The target is a type II toxin-antitoxin system HicB family antitoxin from Methanomicrobiales.

Target sequence: MIADLAVSIVIYRSGGGFLAVCPEFGCEATGGSPEDAREGALAAVRRRLDAVSAEGRLEEVLARAGFVVDGGQLRAERRPIRIDEAILPVPF

Starting binder sequence: HRPRIVIEIDIKDEDNVDVEVYAADPDDEVRADVEIYEENGFLFLSIDVYEEDDELVSIEQPIFGRR

Modelled complex:
């Protein structure tokens, strides 16, 4: 039995549209609006969780993403303190 | 050209959350709308960052899971 799962969504403008990313599961989607991209990213998470559940690996994957079962709820044991953008040199 | 964004978050408890958003380069300027809301027993932090009226990024992050 699975409880409610709360995930993070980050939405960027990208390529004339929008990119939504769920960092907890490394899932993403593009769309013509922020809402479309968000829905696509959530659908990608659902598909991945369904696949790993079919393999009997759901609890393992959730734990690696930082979720803990507590009182019938899935919750992350992390809170954000800083989000920034860094510059990395890339060798061409 | 797009400003680099820095978001600093200090979460003391459900009633004491401070968020500061600024551009890394002092010649750039950004602003943010910050909201905390509850959905299905989870507390979410929502941050939308703009340059003037142009939205740069939208972040929605659970910060407390409970109940």

All structures and binding effects described here are inferred by computation, not observed experimentally.

## Mutant 1: position 5

We change binder isoleucine 5 to valine, in the first strand, where Ile5 makes backbone hydrogen bonds with target Glu85. The effect is a probable impairment of binding, so the parent sequence stands. Val5 keeps those bonds, while the distant bond from binder Glu55 to target Arg13 disappears. The local contacts do not explain the result.

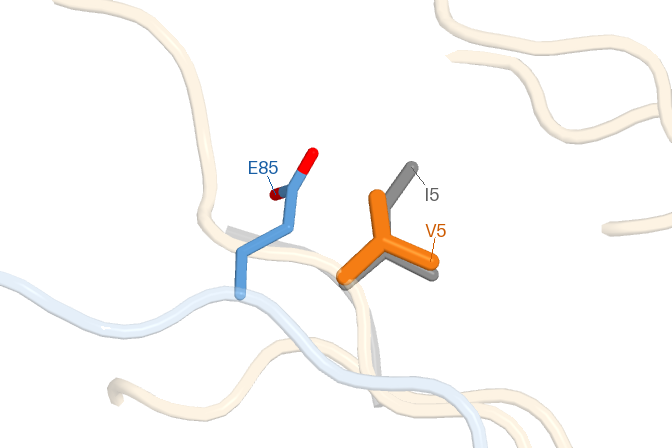
Isoleucine 5 to valine beside target Glu85, with the old side chain gray, the new one orange and target residues blue. In every panel, a dashed line is a polar contact in that particular model; the text follows the consensus of the predictions, so the two can differ.

## Mutant 2: positions 56 and 61

In the binder's fifth strand, we change leucine 56 to tyrosine and glutamine 61 to leucine. Leu56 only grazes target residues 11 to 13, while Gln61 hydrogen-bonds to target Ser8 and lies against Pro80. The predicted verdict is unchanged binding, and neither substitution is kept. Tyr56 gains a backbone pairing with target Arg13, and Leu61 still meets Pro80 but cannot bond to Ser8. Gain and loss may cancel.

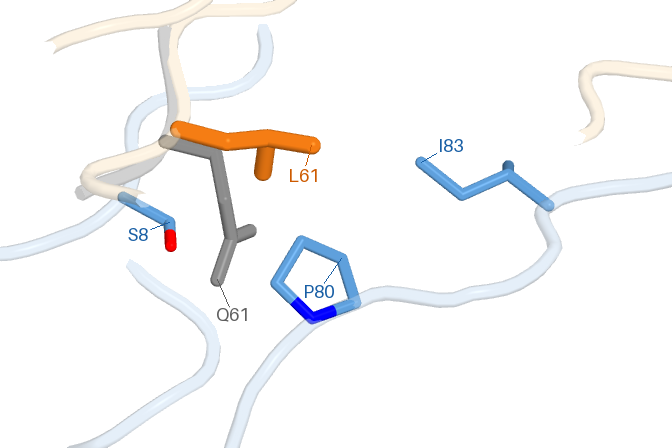
Glutamine 61 to leucine, with target Ser8, Pro80 and Ile83.

## Mutant 3: positions 9, 55, 60 and 67

This mutant combines isoleucine 9 to methionine, glutamate 55 to alanine, glutamate 60 to lysine and arginine 67 to alanine. Ile9 rests on target Pro80 and pairs with Ile81, and Glu55 bonds through its backbone to target Arg13. Glu60 pairs with target Ile9 and forms a salt bridge with Arg38, while Arg67 brushes target Gln73.

The set likely makes a much looser binder and is discarded. Met9 reaches target Arg82 and Ile83, but binder Ile7 and Ile59 lose their packing on Ile83. Lys60 gives up the Arg38 bridge. Charge reversal is a plausible culprit, though it is not tested alone.

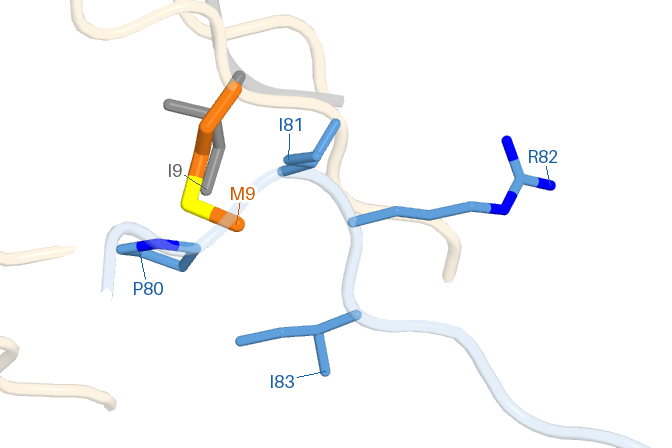
Isoleucine 9 to methionine, with target Pro80, Ile81, Arg82 and Ile83.

## Mutant 4: position 61

Binder Gln61 touches target Ser8 and Pro80. If we change glutamine 61 to glutamate, we can expect tighter binding, and this becomes the parent sequence. Glu61 keeps both contacts, although it sits near the like charge of target Glu24. A carboxylate may accept the serine's hydrogen bond more strongly, but no new contact accounts for the gain.

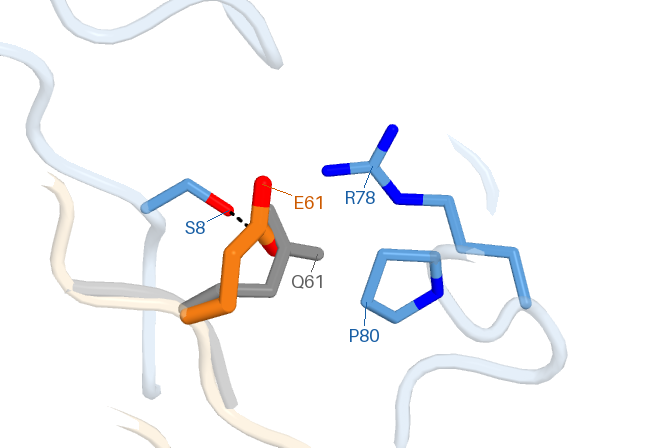
Glutamine 61 to glutamate, with target Ser8, Arg78 and Pro80.

## Mutant 5: position 63

We change isoleucine 63 to proline, at a fifth-strand position that skims target Arg79 and Pro80. The computed annotation is strongly affinity-reducing, and the substitution is dropped. Pro63 is just as peripheral, but binder Ile11, Phe64 and Arg66 lose contacts with target Pro80, Arg79 and Gln73, respectively. Proline's constrained backbone probably fits poorly in this arrangement of the strand.

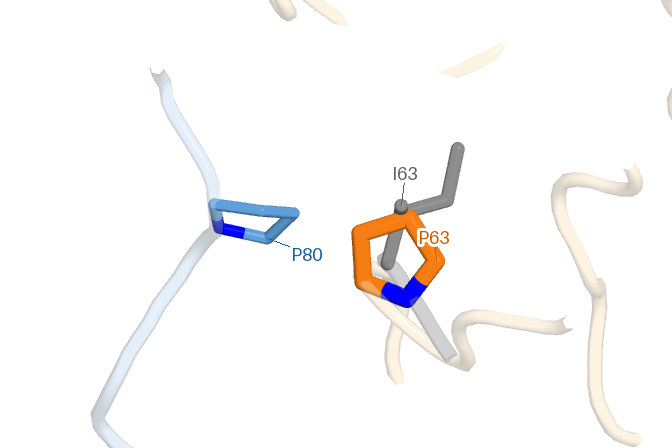
Isoleucine 63 to proline, beside target Pro80.

## Mutant 6: positions 57 and 63

Here valine 57 to leucine accompanies isoleucine 63 to proline. Val57 lies against target Tyr12, and Ile63 hardly meets the target. The pair is a probable severe impairment, so the parent sequence stays. No reliable bound arrangement emerges, leaving no contacts to interpret, but leucine evidently does not rescue the proline.

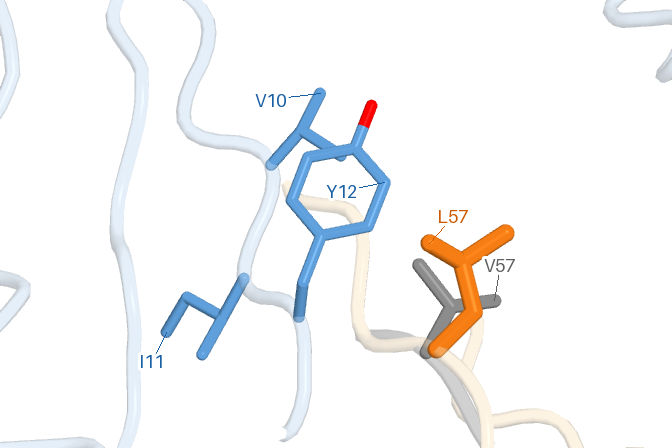
Valine 57 to leucine, with target Val10, Ile11 and Tyr12.

## Mutant 7: positions 24, 57, 60 and 63

Valine 57 to leucine and isoleucine 63 to proline now come with alanine 24 to arginine and glutamate 60 to tyrosine. Ala24, in a loop, has no lasting target contact, while Glu60 holds target Ile9 and Arg38. The predicted verdict is improved binding, and all four substitutions enter the parent sequence.

The binder shifts, and its fifth strand slips register by one residue. Binder Ile59 now pairs with target Ile11, and Glu61 inherits target Ile9 and Arg38. Tyr60 covers the hydrophobic target residues Val10 and Ile83, while Pro63 settles on target Ala6, Val7 and Ser8, as Pro62 did before. Leu57 is left with little contact. Arg24 forms a salt bridge with target Asp84, despite nearby Arg82. The new register probably accommodates the proline, though no single substitution can take the credit.

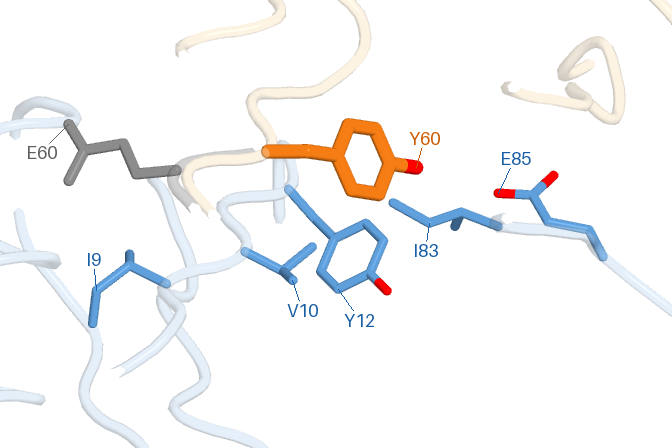
Glutamate 60 to tyrosine, with the old binder laid onto the new pose and target Ile9, Val10, Tyr12, Ile83 and Glu85 drawn.

## Mutant 8: position 61

We change glutamate 61 to serine, where Glu61 now pairs with target Ile9 and bridges to Arg38. This likely makes a far looser binder than the parent sequence, which we retain. The mutant has no dependable docking position. Serine is short and uncharged, so losing the Arg38 bridge is the natural suspect.

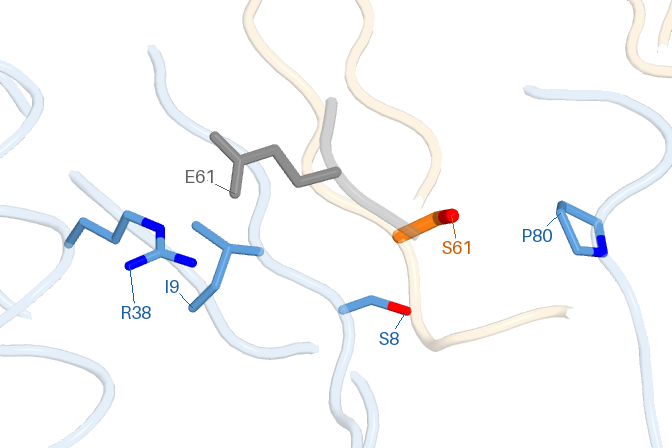
Glutamate 61 to serine, laid onto the earlier design's pose, with target Ser8, Ile9, Arg38 and Pro80.

## Mutant 9: positions 24 and 64

Binder Arg24 bridges to target Asp84, and Phe64 rests on target Pro80 while its backbone bonds to Arg79. If we introduce arginine 24 to glutamine and phenylalanine 64 to proline, we can expect much looser binding, so neither is kept. Gln24 trades the bridge for a bond to the target's Glu85 backbone. Pro64 contacts target Ala6 and loses the Arg79 bond, and binder Ile9 and Ile11 come off Pro80. Proline's lack of an amide hydrogen may matter, but the two effects cannot be separated.

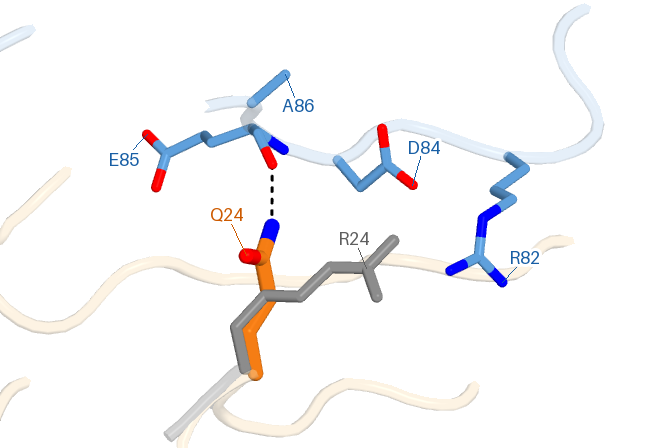
Arginine 24 to glutamine, with target Arg82, Asp84, Glu85 and Ala86.

## Mutant 10: position 2

We change arginine 2 to glutamine, in the binder's N-terminal loop, where Arg2 forms a salt bridge with target Glu85. The computed annotation is affinity-neutral, and the parent sequence stands. Gln2 finds no stable partner, while binder Val6 picks up target Asp84. A bridge so near the chain end may be worth little.

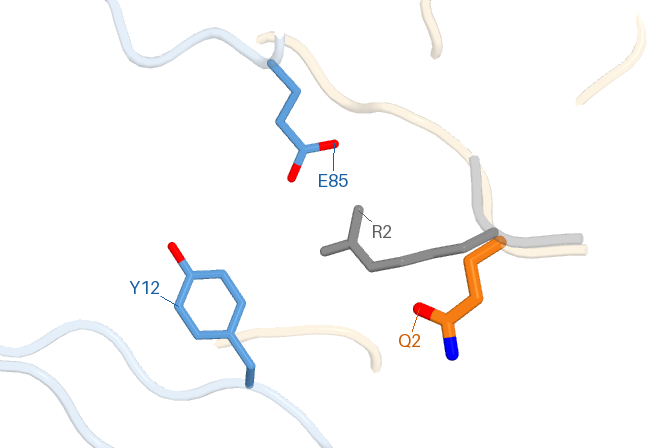
Arginine 2 to glutamine, with target Tyr12 and Glu85.

## Mutant 11: positions 24 and 62

We combine arginine 24 to histidine with proline 62 to tyrosine. Arg24 sits by target Asp84 and Arg82, and Pro62 touches target Pro80. The pair is a probable improvement and gives the new parent sequence.

His24 hydrogen-bonds to target Asp84 and the Glu85 backbone, without putting a full positive charge beside Arg82. Tyr62 spreads across target Ser8, Pro80 and Ile83. Binder Ile5 and Leu57 also gain backbone pairing with target Glu85 and Arg13, respectively. Both the polar fit and the broader packing could contribute.

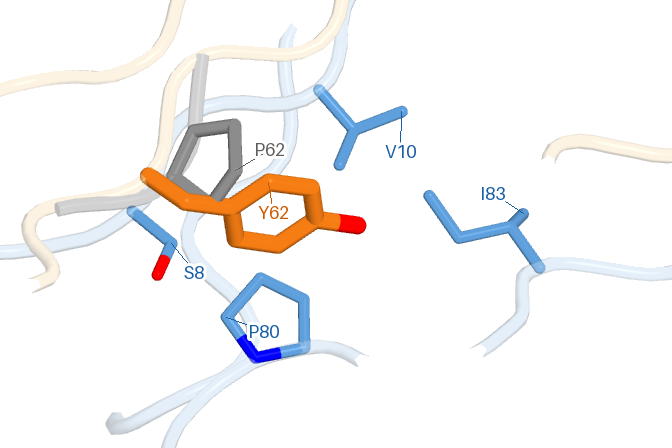
Proline 62 to tyrosine, with target Ser8, Val10, Pro80 and Ile83.

## Mutant 12: position 24

Next is histidine 24 to glutamate, where His24 bonds to target Asp84 and Glu85. The predicted verdict is reduced binding, so histidine stays. Glu24 makes only glancing contact with Glu85, and binder Arg4 and Ile5 lose their hydrogen bonds to that residue. The acidic patch probably repels another carboxylate, loosening the neighboring strand.

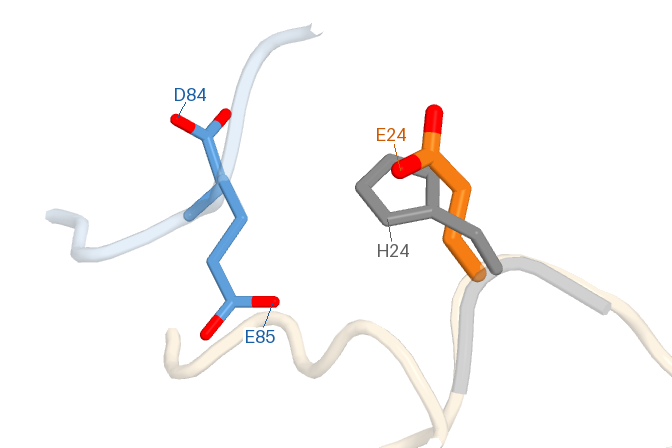
Histidine 24 to glutamate, with target Asp84 and Glu85.

## Mutant 13: positions 8 and 64

We change glutamate 8 to aspartate and phenylalanine 64 to glutamine. Glu8 bridges to target Arg82, and Phe64's backbone bonds to target Arg79. The binder is likely neither tighter nor looser, and the parent sequence stands. Both interactions survive, presumably because aspartate keeps the charge and the backbone bond needs no aromatic ring.

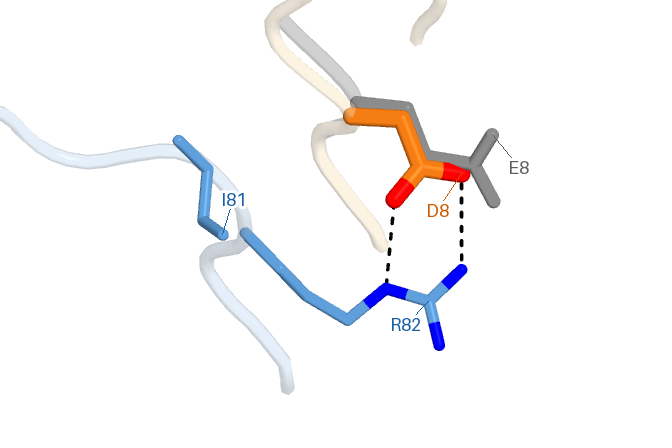
Glutamate 8 to aspartate, with target Ile81 and Arg82.

## Mutant 14: positions 5 and 7

Binder Ile5 pairs with target Glu85, while Ile7 pairs with and leans on target Ile83. If we change isoleucine 5 to leucine and isoleucine 7 to leucine, we can expect steady binding, and neither is adopted. The leucines preserve these contacts, and Leu5 adds packing on Glu85. Backbone pairing seems to matter more here than side-chain branching.

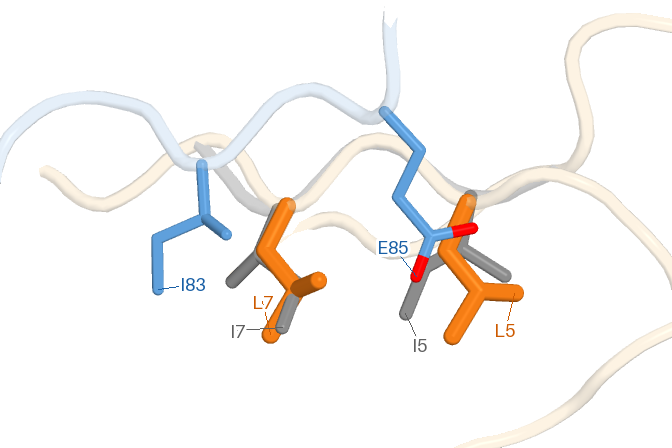
Isoleucines 5 and 7 to leucine, with target Ile83 and Glu85.

## Mutant 15: positions 7, 56, 61 and 66

This mutant carries isoleucine 7 to alanine, leucine 56 to methionine, glutamate 61 to aspartate and arginine 66 to tyrosine. Ile7 meets target Ile83, Leu56 bonds to target Arg13, Glu61 holds target Ile9 and Arg38, and Arg66 engages target Asp70 and Gln73.

The computed annotation is affinity-neutral, leaving the parent sequence in place. Ala7 still meets Ile83, Met56 adds target Pro34, and Asp61 keeps the Arg38 bridge, supporting a role for charge there. Tyr66 moves to target Arg75 and the Ala76 backbone, perhaps compensating for the contacts it gives up.

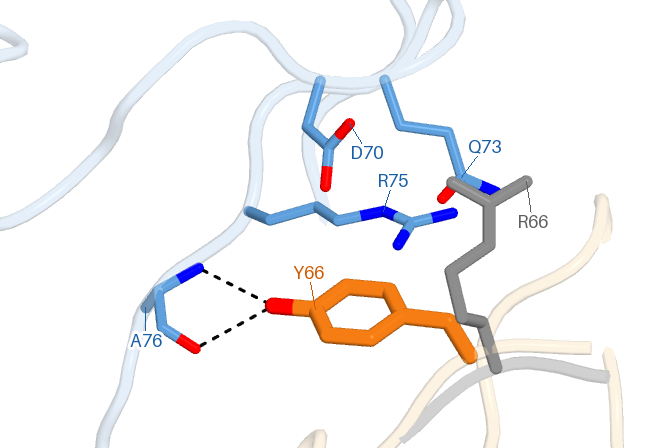
Arginine 66 to tyrosine, with target Asp70, Gln73, Arg75 and Ala76.

## Mutant 16: positions 42 and 58

We change phenylalanine 42 to tryptophan and serine 58 to histidine. Phe42, in the fourth strand, lies against target Asp4, Ala6 and Gln73, while Ser58 grazes target Ile11. The pair is a probable large impairment and is not kept. Trp42 keeps Ala6 but otherwise moves to target Leu74 and Arg75, and His58 meets target Tyr12. Binder Arg66 loses target Asp70, and Leu57 unpairs from target Arg13. Added bulk at either site may be responsible.

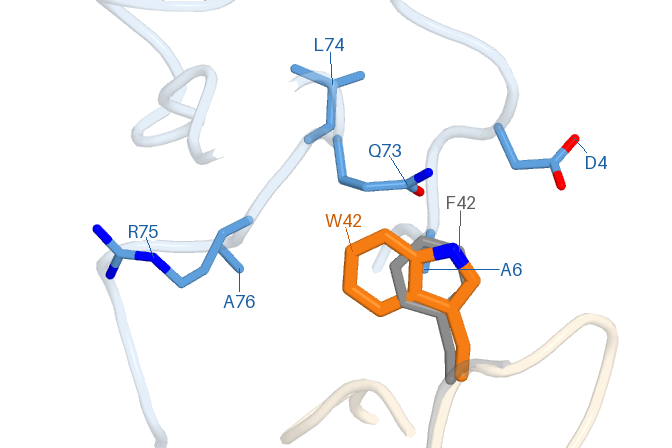
Phenylalanine 42 to tryptophan, with target Asp4, Ala6, Gln73, Leu74, Arg75 and Ala76.

## What the target wants

The best design is mutant 11, predicted to bind far better than the start. It carries His24, Leu57, Tyr60, Glu61, Tyr62 and Pro63.

Final binder sequence: HRPRIVIEIDIKDEDNVDVEVYAHDPDDEVRADVEIYEENGFLFLSIDVYEEDDELLSIYEYPFGRR

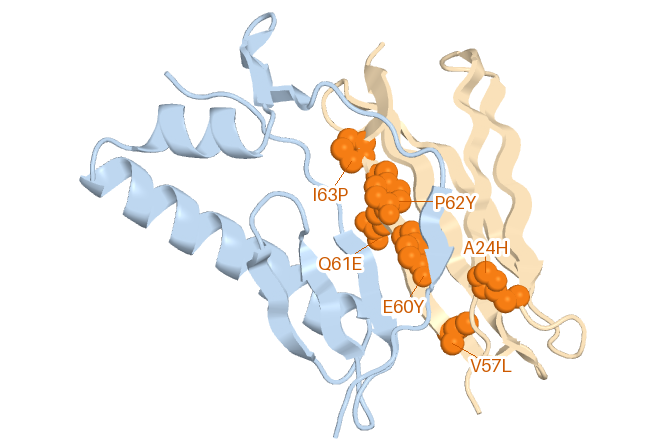
The final complex, target pale blue and binder pale orange, with side chains that differ from the start as orange spheres.

The predictions favor a binder that pairs along two target strands: binder residues 5, 7 and 9 with target Glu85, Ile83 and Ile81, and binder residues 57, 59 and 61 with target Arg13, Ile11 and Ile9. In this register, they favor an acid at 61 facing target Arg38, and a hydrogen-bond donor such as histidine at 24 facing target Asp84. Tyrosines at 60 and 62 cover the hydrophobic surface of target Val10, Pro80 and Ile83, although neither is tested alone. Proline at 63 is favored only with the shifted strand.

Binder positions 2, 7, 8 and 66 look more forgiving. The predictions argue against valine at 5, an acid at 24 and serine at 61. On evidence from combined substitutions only, they also discourage proline at 64, a positive charge facing target Arg38, and enlarging 42 and 58 together.